The binder covered a surface of a bacterial 8-oxo-dGTP diphosphatase formed by an exposed β-strand and the helix lying beside it. The structures described here were computed, and every change in binding reflects a model's assessment of the interface, with nothing measured.

Target sequence: MKQIEVVAAIIRKDDKVFATQRGYGEWKDWWEFPGGKVEPGETPEAALKREIREELSTEISVDTFVCTVDYDYPKFHLTMHCYYCSLLDEALHLNEHEAARWLTLEQLDSVDWLPADLVVVEDIKKGE

Starting binder sequence: EVERLLEEIFRRIESDPNLRPLVDEETLRRIVRLFRRRLRGRPGKRIFAIPVKGGYYLNIVVRRNAGGEWSLEDVYRVPRRRRAQ

Computed backbone of the complex, before any changes:
């Protein structure tokens, strides 16, 4: 089975996390924490910073490892490494996503999360 | 170590009336294969999410300590969500 390794940035500000809505592809209109595939030879931290620059035109610090999610899709296995992050540059621009929201814990259920991202959301809601 | 963790997981599923009816023999085999192949990696929390009957996921939460040992943290179900209202 093919394996795909991704990283996800759970960007926090105050008591909220930053969620983005996909603008293209099979999962268009579904919500995710921003991130993407890890490139050959890239550390997870480097991949996160690169993806956030590409997707949001900003800089982050990678603060804390949260969890790794393993999810079997019909044709491939997804491994997603999730990190809490902070904005170093508060100016954000959505280069690929169609929308974004800052969500409190109580608002996490207000958007339709991608399946793997929902696993992280449910874990966050259960507490730290 | 994997076998000890798998026994603990199966005992947790069998003892929970909210989980037991969702997990058939094929799901148990999938759990075994996943853990034998993928129970590795860095210290910290790892969550295996497995589709089960009734429109649920089964989330199996494990943690690897600094010494490299794995422990079971939780097993619970989460409904597959429809679009938000």

In the starting model, the binder's first strand paired with the target's strand, with backbone hydrogen bonds running from binder K45, I47 and A49 to target T68 and D70. The binder's third strand met the target helix at E122 and K126, while its second helix reached target Q3 and H77. Each mutation below was made in the running best, initially the starting design.

In the first trial, the model suggested that R42→Y left affinity for the target lower than before. This arginine, in the loop leading into the binder's first strand, had rested against target F65, whereas the tyrosine lay against target H81. A long, flexible side chain may reach F65 more easily than a rigid ring can. The arginine stayed.

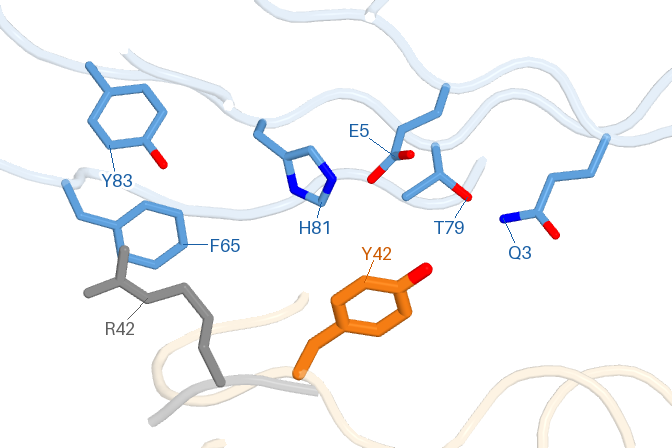
R42→Y near target F65, H81 and Y83, with the old side chain in gray, the new one in orange and target residues in blue. The close-ups each come from a single predicted structure, whose polar contacts are dashed; the discussion ignores those that don't recur across predictions.

In terms of predicted binding, R80→K put the binder on par with the running best. Neither residue made a lasting contact with the target from this position in the binder's C-terminal tail. Trading one positive side chain for another apparently changed little, and the mutation was not kept.

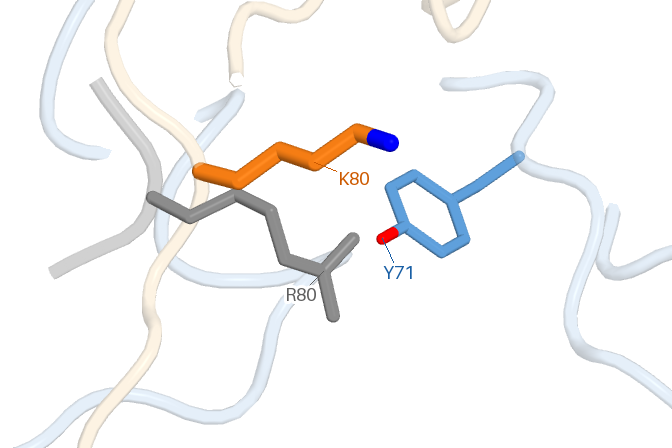
R80→K, shown with target Y71.

Introducing R81→F into the binder left its computed affinity unchanged. This tail arginine had only grazed target L118, while the phenylalanine settled against target W27, W30 and P115. Such a patch is a natural partner for an aromatic ring, so the contacts alone did not explain the lack of benefit. R81 was retained.

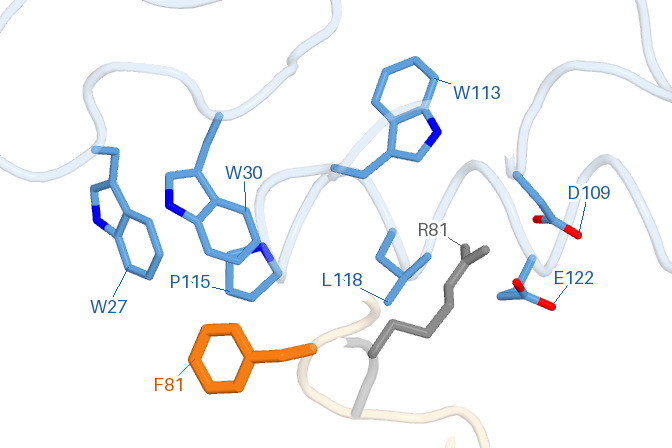
R81→F among target W27, W30, P115 and L118.

The model indicated that A84→E left affinity where it was. Near the end of the tail, the alanine's backbone had formed a hydrogen bond with target D112, and the glutamate had no persistent contact. That bond seemed dispensable, although with nothing gained the alanine stayed.

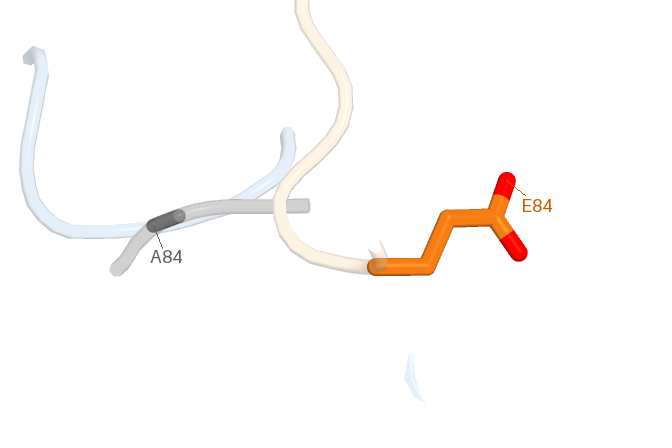
A84→E, with the old binder overlaid on the new pose and no target residue near enough to draw.

As modelled, R83→W made the binder a match for the running best. The arginine had brushed target W30 and D112, and the tryptophan lay against target W27, W30, P115 and L118. Again a ring in the tail found this patch without improving the design, perhaps because ordering a flexible segment costs about as much as the contact returns. It was not adopted.

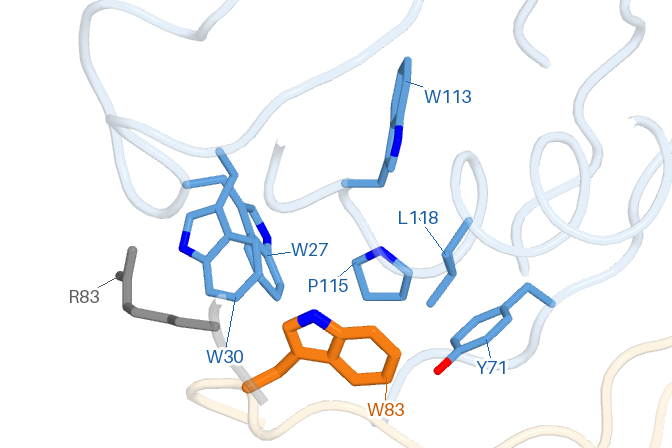
R83→W near target W27, W30, P115 and L118, with the old binder overlaid on the new pose.

Introducing K45→R decreased the binder's predicted affinity. At the start of the first strand, the lysine had packed against target C67 and D123, formed a salt bridge with D123 and bonded through its backbone to target T68. Arginine preserved all of this except the packing against D123, and binder Y57 gained a hydrogen bond to the backbone of target D72. Since the charge was the same, the broader guanidinium group probably fitted less well. The lysine stayed.

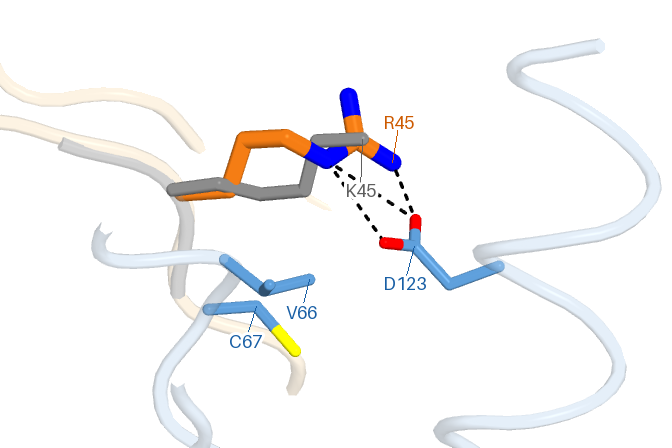
K45→R beside target V66, C67 and D123.

The model suggested that P51→N raised affinity above its previous level. The proline, farther along the first strand, had made no consistent contact, whereas the asparagine lay against target Y71 and hydrogen-bonded to it. Meanwhile, binder A49 lost its packing against Y71 and binder Y57 lost its hydrogen bond to that residue. A small polar side chain may suit this partly exposed tyrosine, and removing proline may also have eased the strand's geometry. This variant became the running best.

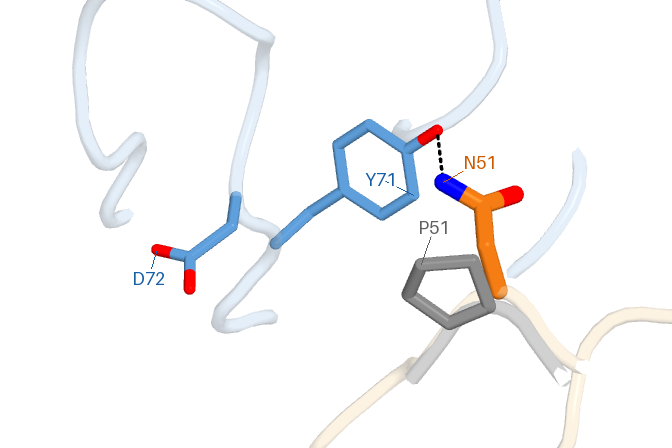
P51→N next to target Y71 and D72.

In terms of expected binding, A49→I left the binder level with the running best. The first-strand alanine had touched target V119 and bonded through its backbone to target D70. Isoleucine kept both contacts and also reached target V69, Y71 and A116, while binder N59 and V78 gained packing against target V119 and L118, respectively. There appeared to be room for a larger hydrophobic group, but filling it brought no clear advantage, and A49 remained.

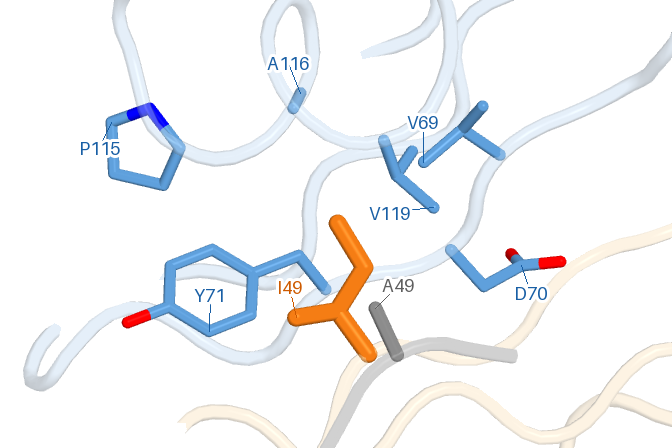
A49→I among target V69, D70, Y71, A116 and V119.

Introducing P79→E had no clear effect on computed affinity. Both residues barely reached target L118 from the end of the binder's third strand. Elsewhere, binder Y57 shifted from target Y71 to V119, packing against it and bonding to its backbone, and binder A49 regained Y71. These exchanges may have balanced out, and the proline stayed.

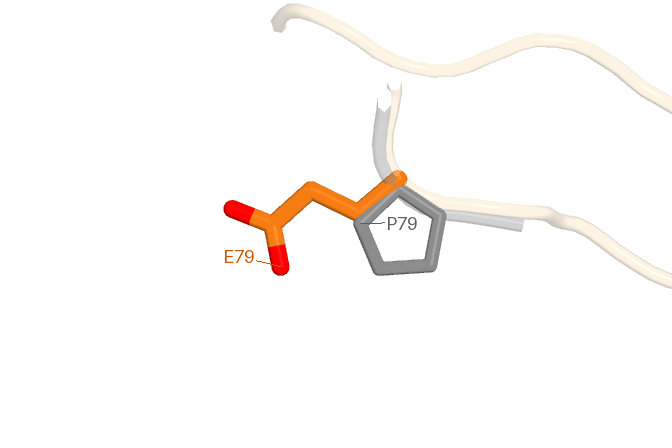
P79→E, with no target residue near enough to draw.

The model indicated that K45→W left affinity far lower than before. The lysine had combined strand pairing, packing against target C67 and a salt bridge to target D123, but the tryptophan variant could not be placed reliably on the target. Tryptophan removes the charge and adds considerable bulk. Together with the arginine result, this suggested that the site favors a slender, positive side chain, and K45 was retained.

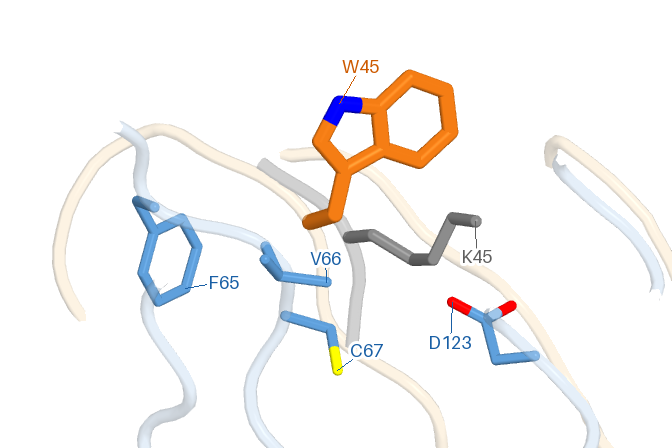
K45→W, shown with target F65, V66, C67 and D123.

In predicted binding, L34→E made the binder comparable to the running best. The leucine, on the second helix, had only skimmed target D72 and H77, and the glutamate put a negative charge close to D72. Binder R38 shifted its packing from target Q3 to D70, and binder Y57 from target Y71 to V119. Binder A49 touched Y71 again, while N51 lost its hydrogen bond to it. The like charges were tolerated, possibly because this edge is open to solvent, and the unchanged outcome hinted that N51 offered more than that bond. The mutation was set aside.

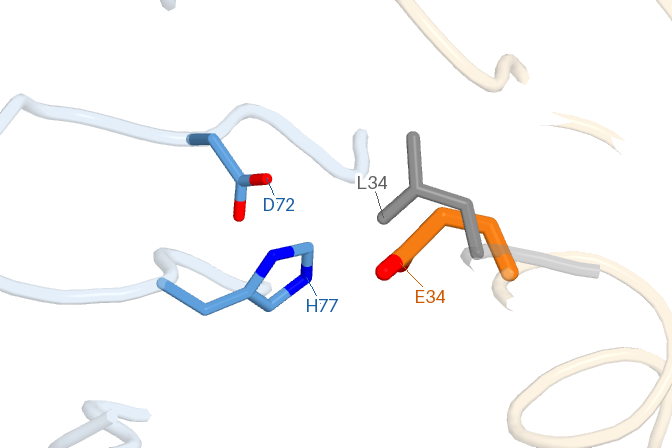
L34→E near target D72 and H77.

Introducing R81→W lowered the modelled affinity. In the running best, this tail arginine now formed a salt bridge with target D109 and lay against target L118, whereas the tryptophan touched only target W30. Binder R82 took over the salt bridge. On the first strand, binder A49 traded target V119 for Y71, and the hydrogen bond to Y71 passed from binder N51 to Y57. Phenylalanine had been harmless here when R81 was barely engaged, so the cost may have come from displacing a better-seated arginine or from the accompanying shifts. R81 stayed.

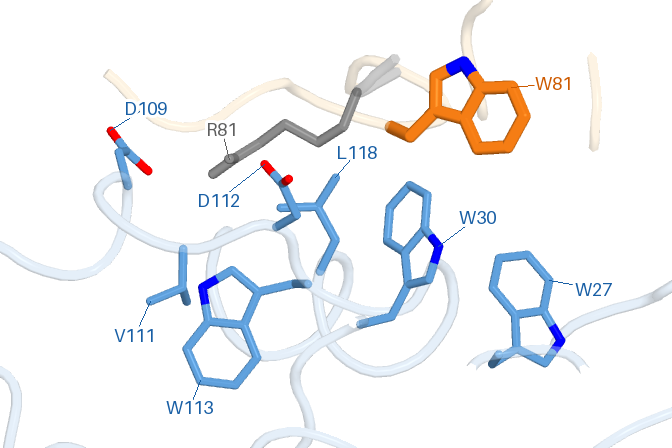
R81→W near target W30, D109 and L118.

The model suggested that A84→Q kept affinity about the same. The tail alanine by now had only a glancing contact with target P115, and the glutamine rested on target W30. A contact so close to the chain's end was probably too loosely held to matter, and the mutation was not carried forward.

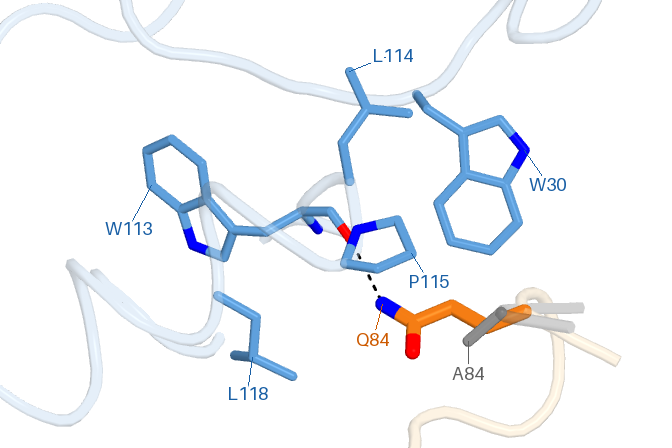
A84→Q near target W30, P115 and L118.

In terms of predicted binding, I47→W made the binder far inferior to the running best. The isoleucine sat at the center of the paired strand, its backbone bonded to target T68 and D70 and its side chain nestled against target C67, V119 and D123. With tryptophan, the model found no convincing arrangement of the complex. The large ring probably could not fit between the target's strand and helix without disturbing the pairing, and I47 was retained.

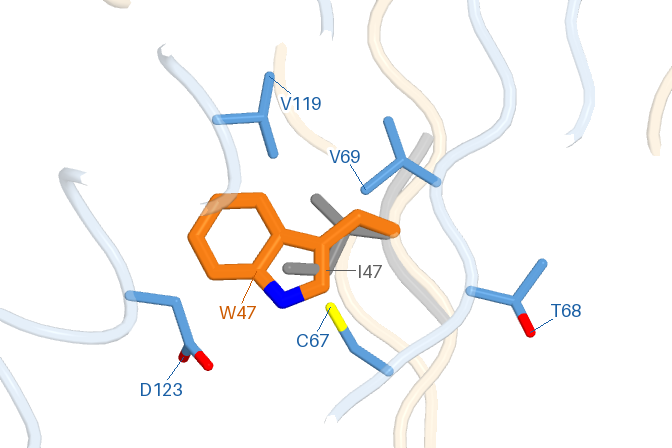
I47→W, shown with target C67, T68, V69, V119 and D123.

Introducing A84→V left the expected affinity unchanged. The alanine's faint contact with target P115 gave way to no stable contact, and binder R81 and R83 lost their packing against target L118 and W30, respectively. Acidic, polar and hydrophobic replacements had all proved neutral at this tail position, which suggested that it contributed little. The alanine remained.

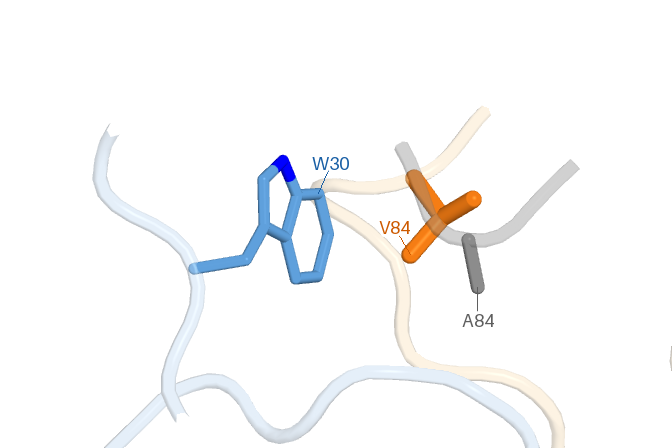
A84→V, shown with target W30.

The model indicated that Y76→R left affinity much as before. The third-strand tyrosine had lain against target K126, and the arginine kept that contact while adding a salt bridge to target D123. Binder V78 gained target L118, and binder A49 lost target V119. The new bridge may have added little because binder K45 already paired with D123 and the positive K126 lay close by. The tyrosine stayed.

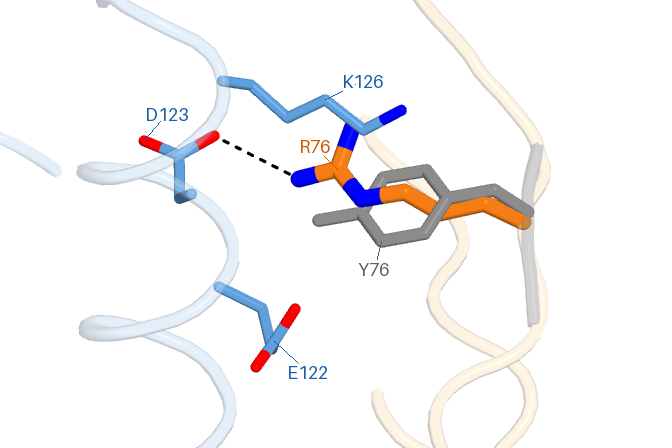
Y76→R beside target E122, D123 and K126.

As modelled, R38→Y made the binder superior to the running best. The arginine, on the second helix, had packed against target Q3 and H77 and hydrogen-bonded to Q3. The tyrosine kept the packing, while binder R40 in the adjoining loop supplied a hydrogen bond to Q3. A flat ring may have offered these residues a firmer surface with the polar interaction still satisfied. This variant became the running best.

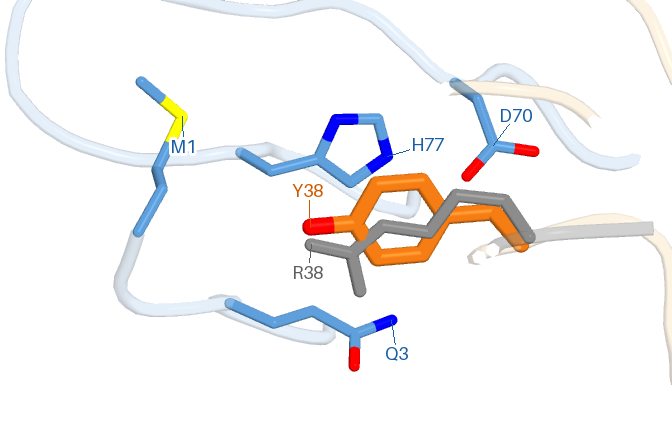
R38→Y near target M1, Q3, D70 and H77.

Introducing R46→K left the predicted affinity unchanged. Both first-strand residues lay against target T68 and formed a salt bridge with target D70, and in the variant binder R42 gained a hydrogen bond to target Y83. Unlike position 45, this site appeared to accept either positive side chain. R46 was retained.

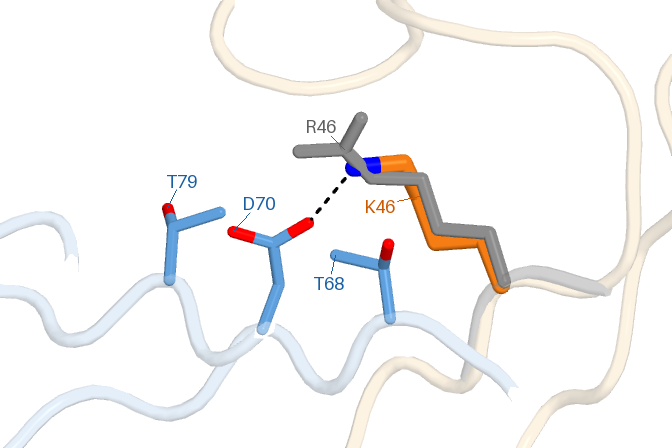
R46→K beside target T68, D70 and T79.

The best design overall carried P51→N/R38→Y. It was predicted to bind far better than the starting design, and its interface was modelled with confidence.

Final binder sequence: EVERLLEEIFRRIESDPNLRPLVDEETLRRIVRLFRRYLRGRPGKRIFAINVKGGYYLNIVVRRNAGGEWSLEDVYRVPRRRRAQ

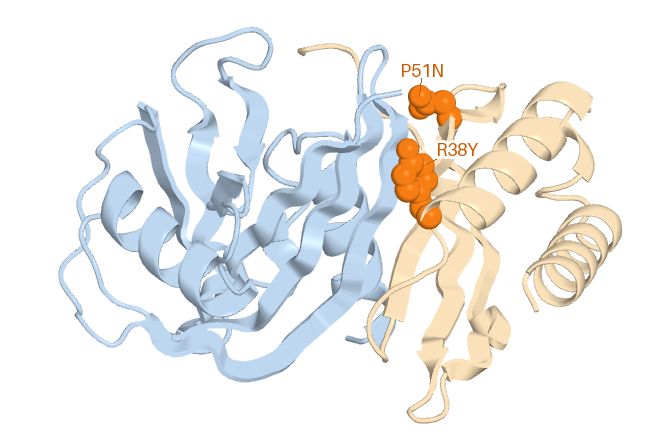
The final complex, with the target in pale blue, the binder in pale orange and the side chains changed by P51→N/R38→Y as orange spheres.

For this target, the predictions favored a binder strand paired with target T68 and D70 through the backbones of binder positions 45, 47 and 49. Position 45 did best with lysine facing target D123, and position 47 with a compact hydrophobic side chain against target C67 and V119. Position 46 accepted arginine or lysine opposite target D70, and position 49 accepted alanine or isoleucine. On the flanks, the model preferred asparagine at binder position 51 against target Y71 and tyrosine at position 38 against target Q3 and H77, with arginines retained at 42 near target F65 and at 81 near target D109.

The predictions argued most strongly against tryptophan at binder positions 45 and 47, and also against arginine at 45, tyrosine at 42 and tryptophan at 81. Extra tail contacts around target W30 and a further salt bridge to target D123 brought no computed gain. What the model favored was an undisturbed strand pairing, supported by well-fitted side chains at either end.